# Substitutions in a nanobody against a Devosia MmcQ/YjbR protein

The target is an MmcQ/YjbR family DNA-binding protein from Devosia sp.

Target sequence: MSSEPEIDRMLRLCAERGLPAVTIGTSYGRPALKVGPRSFAAVRNPGEMVLHCPLEHKELLMEMAPQLYWQTEHFRGWPGLLVRLDAISDEELGLRLEDAWRFRASRRLQRSFAERRPA

Starting nanobody, numbered sequentially along the chain: QVQLAESGGGLVQAGGSLRLSCAASGRTSSLNIMGWFRQAPGKERDFVAGIIVNGVLTYYADSVKGRFTITRDNYKNTLYLQMDSLKPEDTAVYYCKGLDSGPSPDDYRLVWGQGTLVTVSS

Modelled complex:
Amino acid sequence: MSSEPEIDRMLRLCAERGLPAVTIGTSYGRPALKVGPRSFAAVRNPGEMVLHCPLEHKELLMEMAPQLYWQTEHFRGWPGLLVRLDAISDEELGLRLEDAWRFRASRRLQRSFAERRPA
Amino acid sequence: QVQLAESGGGLVQAGGSLRLSCAASGRTSSLNIMGWFRQAPGKERDFVAGIIVNGVLTYYADSVKGRFTITRDNYKNTLYLQMDSLKPEDTAVYYCKGLDSGPSPDDYRLVWGQGTLVTVSS
Repeated sequence: MSSEPEIDRMLRLCAERGLPAVTIGTSYGRPALKVGPRSFAAVRNPGEMVLHCPLEHKELLMEMAPQLYWQTEHFRGWPGLLVRLDAISDEELGLRLEDAWRFRASRRLQRSFAERRPA
Repeated sequence: QVQLAESGGGLVQAGGSLRLSCAASGRTSSLNIMGWFRQAPGKERDFVAGIIVNGVLTYYADSVKGRFTITRDNYKNTLYLQMDSLKPEDTAVYYCKGLDSGPSPDDYRLVWGQGTLVTVSS
């Protein structure tokens, strides 16, 4: 198990990918990453992250990798799911955090990011 | 935008093998998750196998573990499904799907192909 706090691992991965406007705040009393006023990921319990994600995307993730991605009944119909932080690699976690950032970021901010980071 | 095209389906006897291909074109660097799904006539779509970027992690439905192998050739931008020890219950249209996570809002979406039919005769 990494000695790095979970929220700091998540923030570091966002920084490595150049995601602008990411700050640490809270969501329902838990550490969270925010883009502007909106959270896109949060630590729920030790080893568990809530990740904001469109409904059809989360179904693909849970079908493909149920040992990494799941939901409780509370999450059904909500655009988000749970991620096992101690099982997911940094490479994949970084990709998921960028996806969530894009899902929650304003269109202006997304456009600014696209211009700085060629496709 | 990314486009996916499946090929390699056909008729094969039980116990035989087929290799399906899913050729990706367009801005393929934004495809970080891909997978194979299948749908038999009158049935719901079932997950078959998935692969995460650079082939580091692979996932399989229980019904195909040990018989099917998913791989990705990043040089050719092609996803493969090697299907061995085929059974009649493997008969279905097989679809390739991916999550396009490109940098613009219009790139953050599921992409999928038209499918390729696999028929396994007894």

All structures and binding effects here are computed rather than measured, and may be mistaken.

## p.Leu99His

Leu99, in the binder's CDR3, rests against target His57. Under p.Leu99His, predicted affinity goes down. The variant has no reliably modelled binding arrangement, so its contacts are unknown. A flat, polar imidazole may fit these surroundings less well than leucine does.

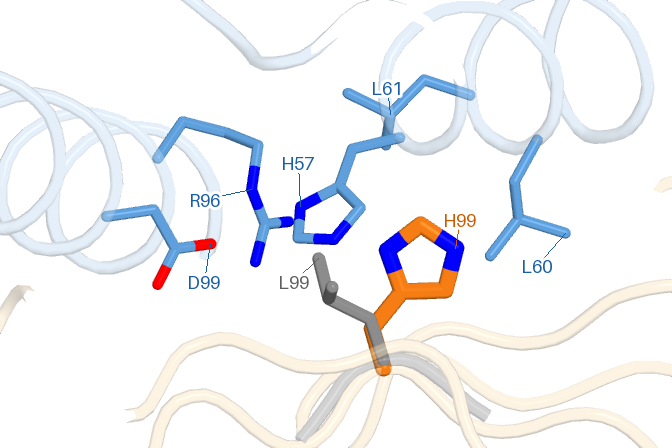
p.Leu99His on the earlier design's pose, with the old side chain gray, the new one orange, and target His57, Leu60 and Leu61 blue. Each close-up shows one of several predicted models, with close polar atoms joined by dashes; some don't hold up in repeat predictions, and the text doesn't count them.

## p.Asn32Glu and p.Tyr108Gly

Asn32 in CDR1 grazes target Arg96 and Asp99, while Tyr108 in CDR3 lies against target Pro54, His57, Arg102 and Phe103. Combining p.Asn32Glu with p.Tyr108Gly is a predicted loss for binding. No dependable complex emerges. Glycine removes a broad packing surface, and glutamate may repel target Asp99; either could be responsible.

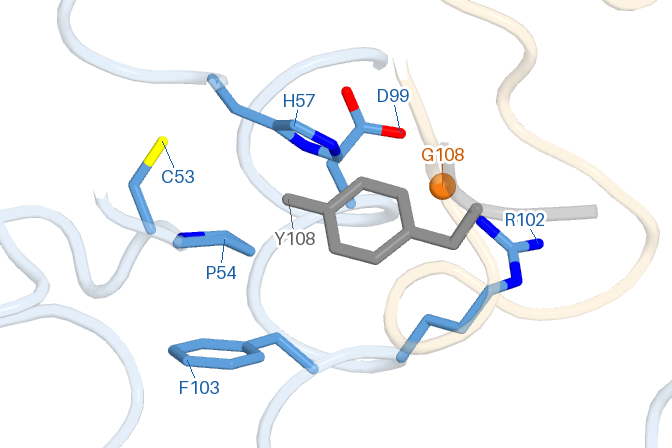
p.Tyr108Gly on the earlier design's pose, near target Pro54, His57, Arg102 and Phe103.

## p.Ile33Arg and p.Asn54Tyr

Ile33 in CDR1 contacts target Met64, whereas Asn54 in CDR2 has no consistent partner. Together, p.Ile33Arg and p.Asn54Tyr weaken the modelled affinity, and the binder's placement becomes uncertain. A long, charged arginine may be hard to accommodate beside the nonpolar methionine, although the tyrosine could also contribute.

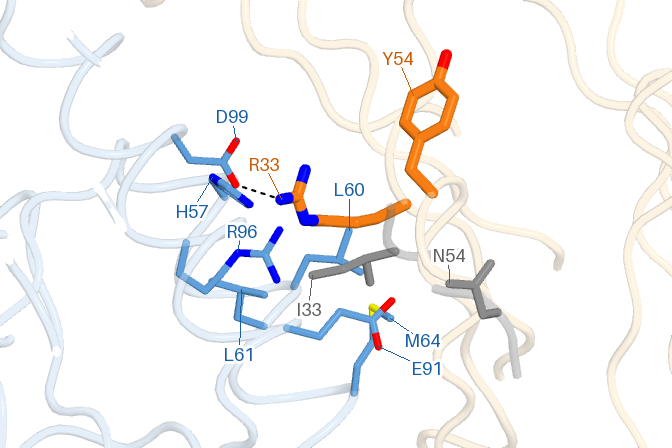
p.Ile33Arg and p.Asn54Tyr, with target residues including Leu60, Met64, Glu91 and Arg96.

## p.Asn32Trp and p.Pro103Asp

Binder Asn32 lightly touches target Arg96 and Asp99, and Pro103 in CDR3 just reaches target Gln110. With p.Asn32Trp and p.Pro103Asp, computed binding goes down. There are no trustworthy new contacts to explain this. Tryptophan might crowd the interface, or losing proline might loosen the loop.

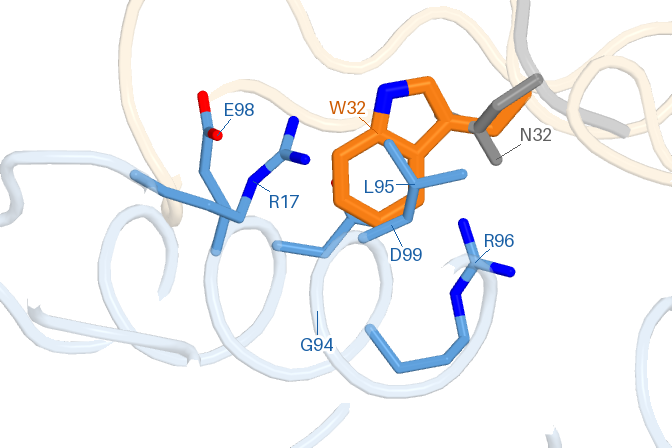
p.Asn32Trp on the earlier design's pose, near target Leu95, Arg96 and Asp99.

## p.Ile33Phe and p.Gly102Val

Binder Ile33 leans on target Met64, and Gly102 in CDR3 brushes target Arg102. The binder with p.Ile33Phe and p.Gly102Val is expected to bind less avidly than the best design so far, still the starting sequence. Its pose is unresolved. Both larger residues at binder position 33 accompany losses, which suggests limited room, but neither is tested alone.

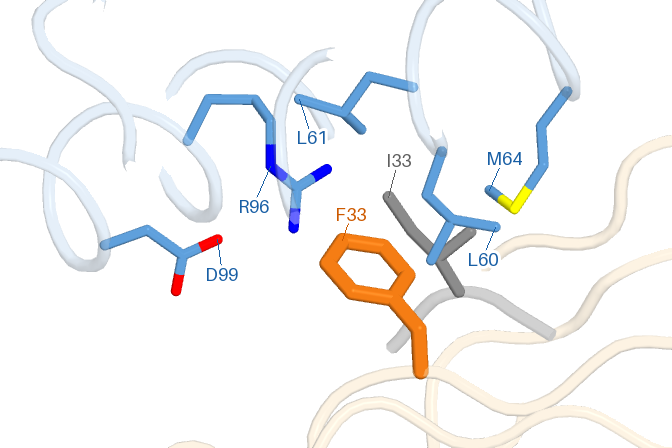
p.Ile33Phe, with target residues including Leu60, Leu61 and Met64.

## p.Leu110Glu

Leu110 in CDR3 sits against target Glu56. Under p.Leu110Glu, predicted affinity falls, and the complex cannot be placed with confidence. Charge repulsion is a likely cause: leucine can lie along a glutamate's methylene groups without electrostatic cost, whereas a second glutamate brings two negative charges together.

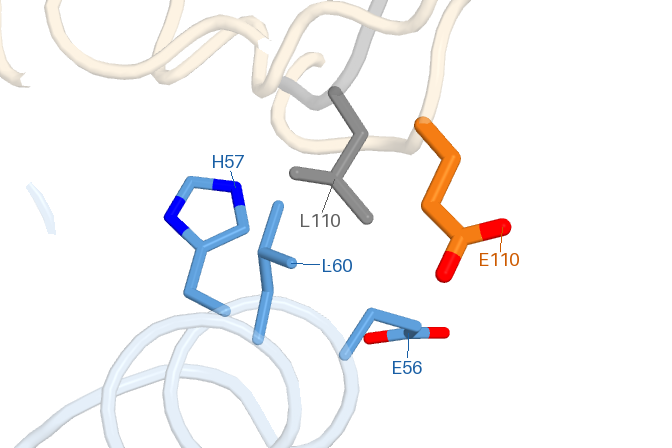
p.Leu110Glu beside target Glu56, His57 and Leu60.

## p.Gly102Tyr and p.Arg109Tyr

In CDR3, Gly102 and Arg109 make only glancing contact with target Arg102 and His57, respectively. The pairing of p.Gly102Tyr and p.Arg109Tyr is roughly binding-neutral in the prediction and is not kept. Neither tyrosine finds a steady partner, and binder Tyr108 loses contact with target Phe103. The added rings probably offer little because they bury little target surface.

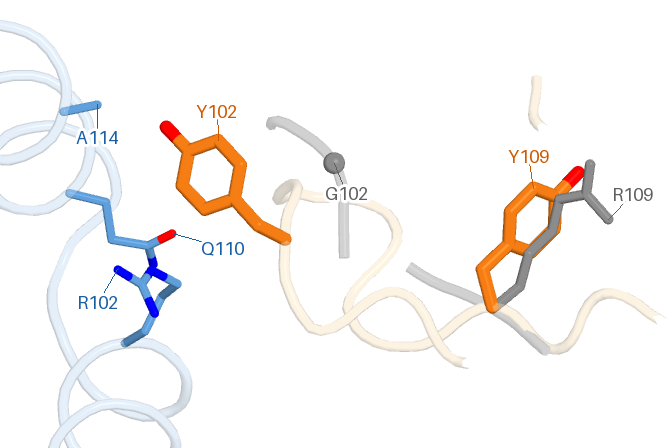
p.Gly102Tyr and p.Arg109Tyr near target Arg102, Gln110 and Ala114, with the old binder laid onto the new pose.

## p.Arg27Lys and p.Gly102Val

Arg27 in CDR1 has no stable target contact, and binder Gly102 skims target Arg102. Introducing p.Arg27Lys with p.Gly102Val weakens computed affinity and leaves no reliable pose. Valine now appears in two weaker variants, although tyrosine is tolerated at the same position. Its branching next to the backbone may strain the loop, but the accompanying substitutions prevent a firm conclusion.

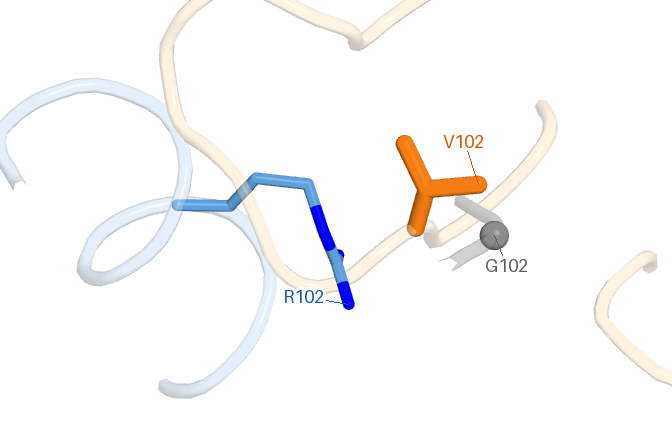
p.Gly102Val on the earlier design's pose, beside target Arg102.

## p.Leu57Ile

Leu57 in CDR2 only just reaches target Glu92. With p.Leu57Ile, predicted binding goes up, and this variant becomes the best design so far. Ile57 now packs against that glutamate, although binder Tyr108 loses its contact with target Phe103. Because the two side chains are isomers, the gain probably comes from shape, with the relocated branch fitting the target helix more closely.

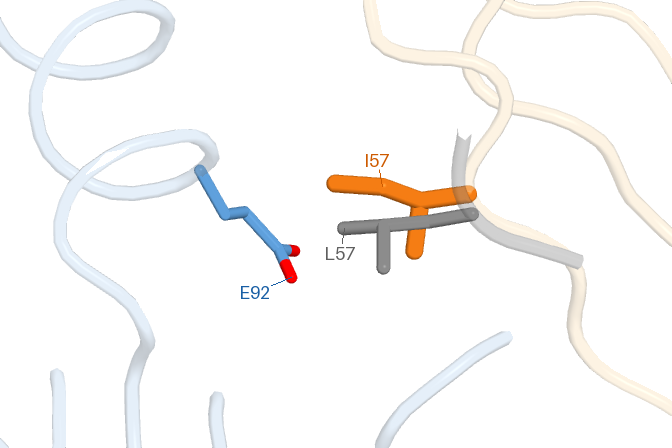
p.Leu57Ile beside target Glu92, with the old binder laid onto the new pose.

## p.Tyr59Trp and p.Ser104Tyr

Tyr59 in CDR2 covers target Met64 and Ala65 and hydrogen-bonds to target Glu92. Ser104 in CDR3 grazes target Arg107 and Gln110. The binder with p.Tyr59Trp and p.Ser104Tyr is expected to bind less avidly than the best design so far. No clear pose results. Tryptophan's wider ring may not fit the space tyrosine occupies, though the CDR3 change could share the blame.

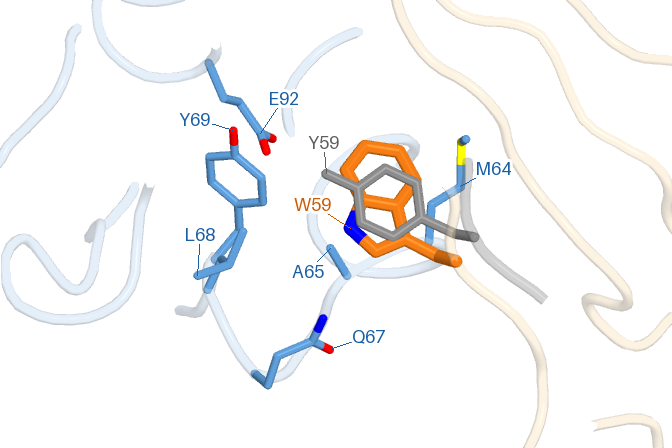
p.Tyr59Trp, with target residues including Met64, Ala65, Tyr69 and Glu92.

## p.Tyr59Trp and p.Pro103Thr

Binder Tyr59, which spans target Met64, Ala65 and Glu92, now changes along with binder Pro103, a marginal neighbour of target Gln110. Under p.Tyr59Trp and p.Pro103Thr, predicted affinity drops sharply, again without a dependable structure. Two losses with different partners point toward tryptophan's bulk, and replacing the rigid proline may add to the cost.

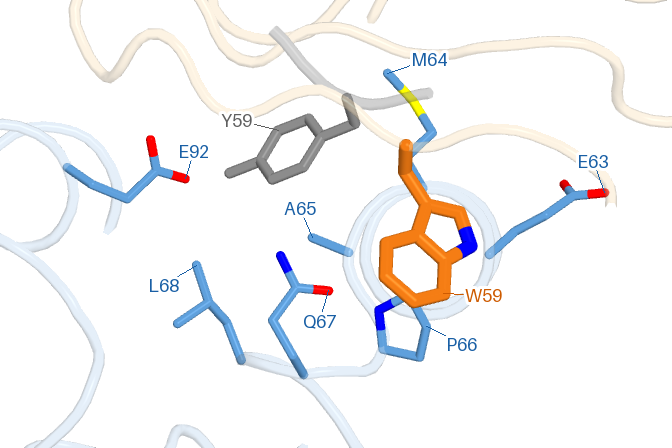
p.Tyr59Trp, with target residues including Glu63, Met64, Ala65 and Glu92.

## p.Leu99His in the Ile57 design

Binder Leu99 still contacts target His57 in the design carrying Ile57. Here p.Leu99His is a large predicted loss for binding. The new contacts cannot be established, but the result strengthens the inference that histidine fits poorly among the residues presently surrounding it.

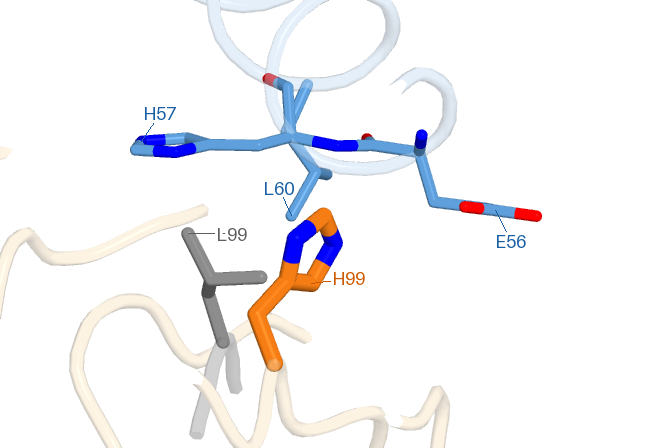
p.Leu99His beside target Glu56, His57 and Leu60.

## p.Gly55Asp and p.Tyr59Gly

In CDR2, Gly55 has no regular partner, while Tyr59 engages target Met64, Ala65 and Glu92. Together, p.Gly55Asp and p.Tyr59Gly leave modelled affinity about as it is, and neither is carried forward.

The pose shifts. Binder Asp55 hydrogen-bonds to target Ser89 but sits near the like-charged Glu92, and Gly59 scarcely reaches target Met64. Binder Ile57 loses its packing on Glu92. Meanwhile, binder Asn32 meets target Leu95, and binder Ser101 and Tyr108 hydrogen-bond to target Asp99 and His57, respectively. The new contacts plausibly offset the missing ring.

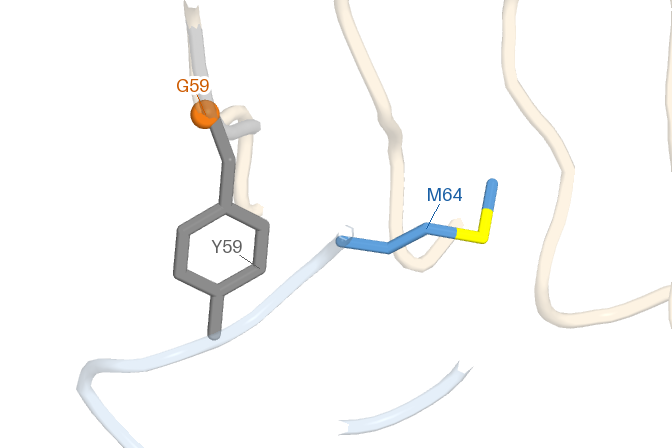
p.Tyr59Gly beside target Met64, with the old binder laid onto the new pose.

## p.Gly55Met and p.Gly102Tyr

Neither Gly55 in CDR2 nor Gly102 in CDR3 has a steady target contact in the best design so far. With p.Gly55Met and p.Gly102Tyr, computed binding stays roughly level, and the pair is set aside. Neither new side chain engages the target consistently, which probably explains why so much added bulk matters so little.

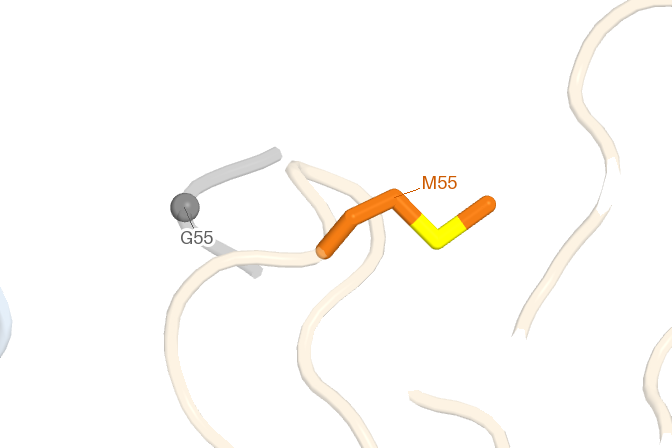
p.Gly55Met, with the old binder laid onto the new pose and no target residue near enough to draw.

## p.Ile52Glu and p.Leu110Asn

Ile52 in CDR2 makes only faint contact with target Met64, Glu92, Leu95 and Arg96. Binder Leu110 rests on target Glu56. The binder with p.Ile52Glu and p.Leu110Asn is expected to bind far more avidly than the best design so far, and replaces it.

Glu52 forms a salt bridge with target Arg96 and packs against Leu95, apparently outweighing its closeness to the target's negative Glu92. Asn110 hydrogen-bonds to target Glu56; its neutral amide can donate hydrogen bonds and avoids the repulsion suspected for glutamate there. Elsewhere, binder Asn54 gains a hydrogen bond to target Glu91, and binder Tyr59 and Leu99 gain packing against target Glu92 and Glu56, respectively. Better polar pairing probably drives the gain, but the two substitutions cannot be credited separately.

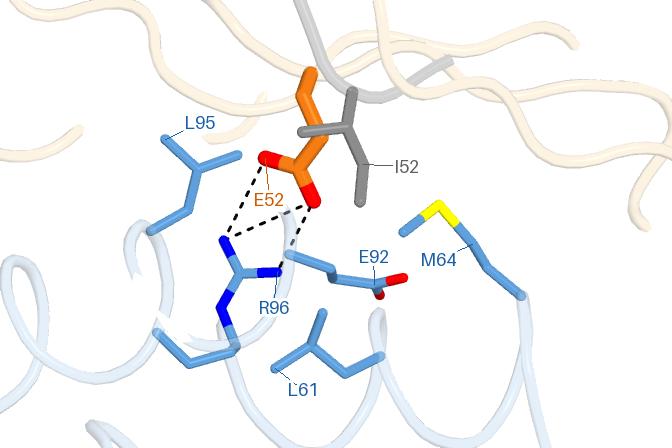
p.Ile52Glu, with target residues including Met64, Glu92, Leu95 and Arg96.

## p.Ile33Ser and p.Leu99His

Binder Ile33 now lies against target Leu60 and Met64, and binder Leu99 against target Glu56 and His57. Under p.Ile33Ser and p.Leu99His, predicted affinity goes up, and both are carried forward.

Ser33 hydrogen-bonds to target His57, while His99 keeps leucine's packing partners. Binder Asn32 gains a hydrogen bond to target Asp99, binder Lys97 forms a salt bridge with target Glu63, and binder Tyr108 regains target Phe103. Framework Phe47 loses contact with Glu63.

Histidine alone twice lowers predicted binding, so its context evidently matters. The small serine may make room for it, or the previously adopted Glu52 and Asn110 may seat the binder differently. Serine could also be compensating for a histidine that remains costly.

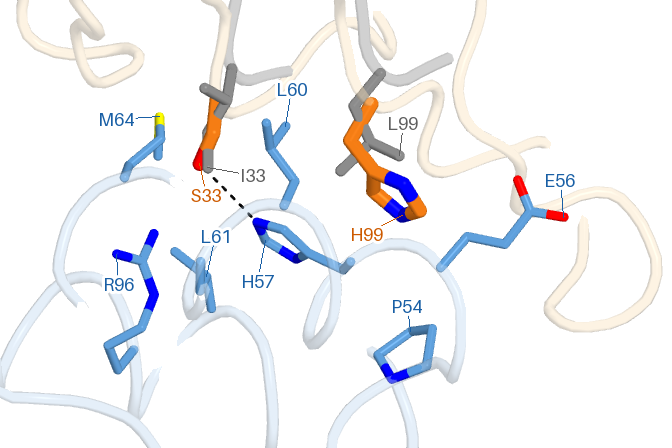
p.Ile33Ser and p.Leu99His, with target residues including Glu56, His57, Leu60 and Met64.

## p.Glu52Asp and p.Tyr108Lys

Binder Glu52 pairs with target Arg96 and touches Leu95, close to Glu92. Binder Tyr108 lies on target Pro54 and Phe103. The combination of p.Glu52Asp and p.Tyr108Lys is predicted to be about binding-neutral and is not adopted.

Both replacements keep their predecessors' contacts. Binder Ser33 and Asn54 gain packing on target Met64 and Leu95, respectively, while binder Pro105 loses target Phe103. Aspartate preserves the charge, and lysine's methylene chain probably stands in for the aromatic ring as glycine cannot.

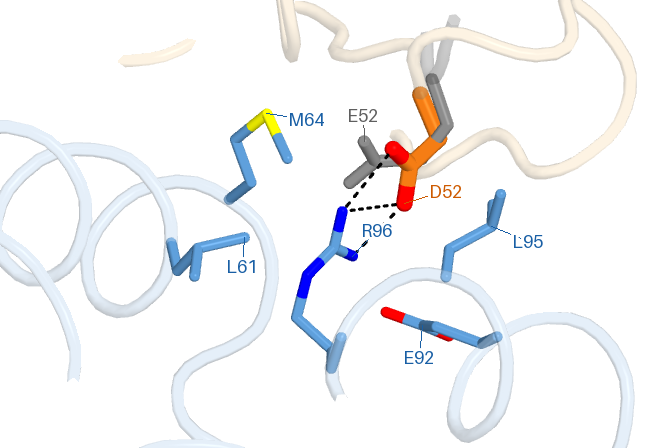
p.Glu52Asp, with target residues including Glu92, Leu95 and Arg96.

## The resulting design

The best design overall carries p.Ile33Ser, p.Ile52Glu, p.Leu57Ile, p.Leu99His and p.Leu110Asn. It is predicted to bind far better than the starting nanobody, with a confidently modelled interface.

Final sequence: QVQLAESGGGLVQAGGSLRLSCAASGRTSSLNSMGWFRQAPGKERDFVAGIEVNGVITYYADSVKGRFTITRDNYKNTLYLQMDSLKPEDTAVYYCKGHDSGPSPDDYRNVWGQGTLVTVSS

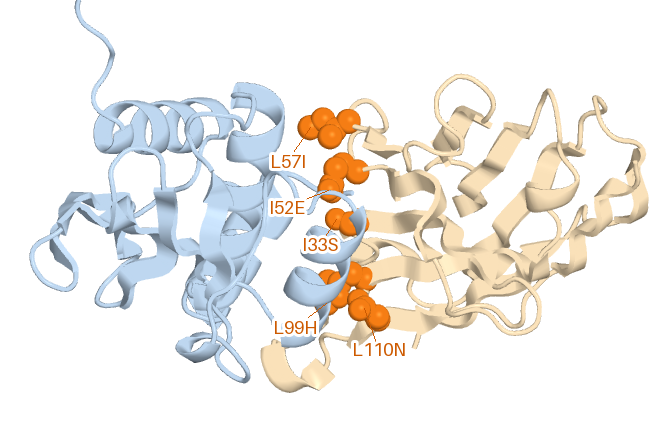
The whole final complex, with the target pale blue, the binder pale orange, and side chains that differ from the start as orange spheres.

## What this target wants from a binder

The predictions favor nonpolar packing surrounded by matched polar contacts. Binder Phe37, Phe47 and Tyr59 cover the target's Leu60, Met64 and Ala65 patch, although a shifted variant copes without the tyrosine. Binder Pro105 and Tyr108 cover target Phe103, with the tyrosine also reaching Pro54; a ring or a long aliphatic chain appears to serve at position 108.

Along the target helix bearing Glu91 to Asp99, the favored binder has an acidic residue at 52 to meet target Arg96, isoleucine at 57 for close packing, and asparagines at 32 and 54 for hydrogen bonds. Along the helix bearing Glu56 to Glu63, it has a neutral amide at 110, lysine at 97, and a small hydroxyl side chain at 33 together with histidine at 99.

The predictions disfavor glutamate at binder position 110 and histidine at 99 without its accompanying changes. Less certainly, because they appear only in paired substitutions, they disfavor bulky residues at 33, glutamate or tryptophan at 32, tryptophan at 59, valine at 102, glycine at 108 and replacement of Pro103. Large side chains that find no partner, as at 55, 102 and 109, bring no predicted benefit.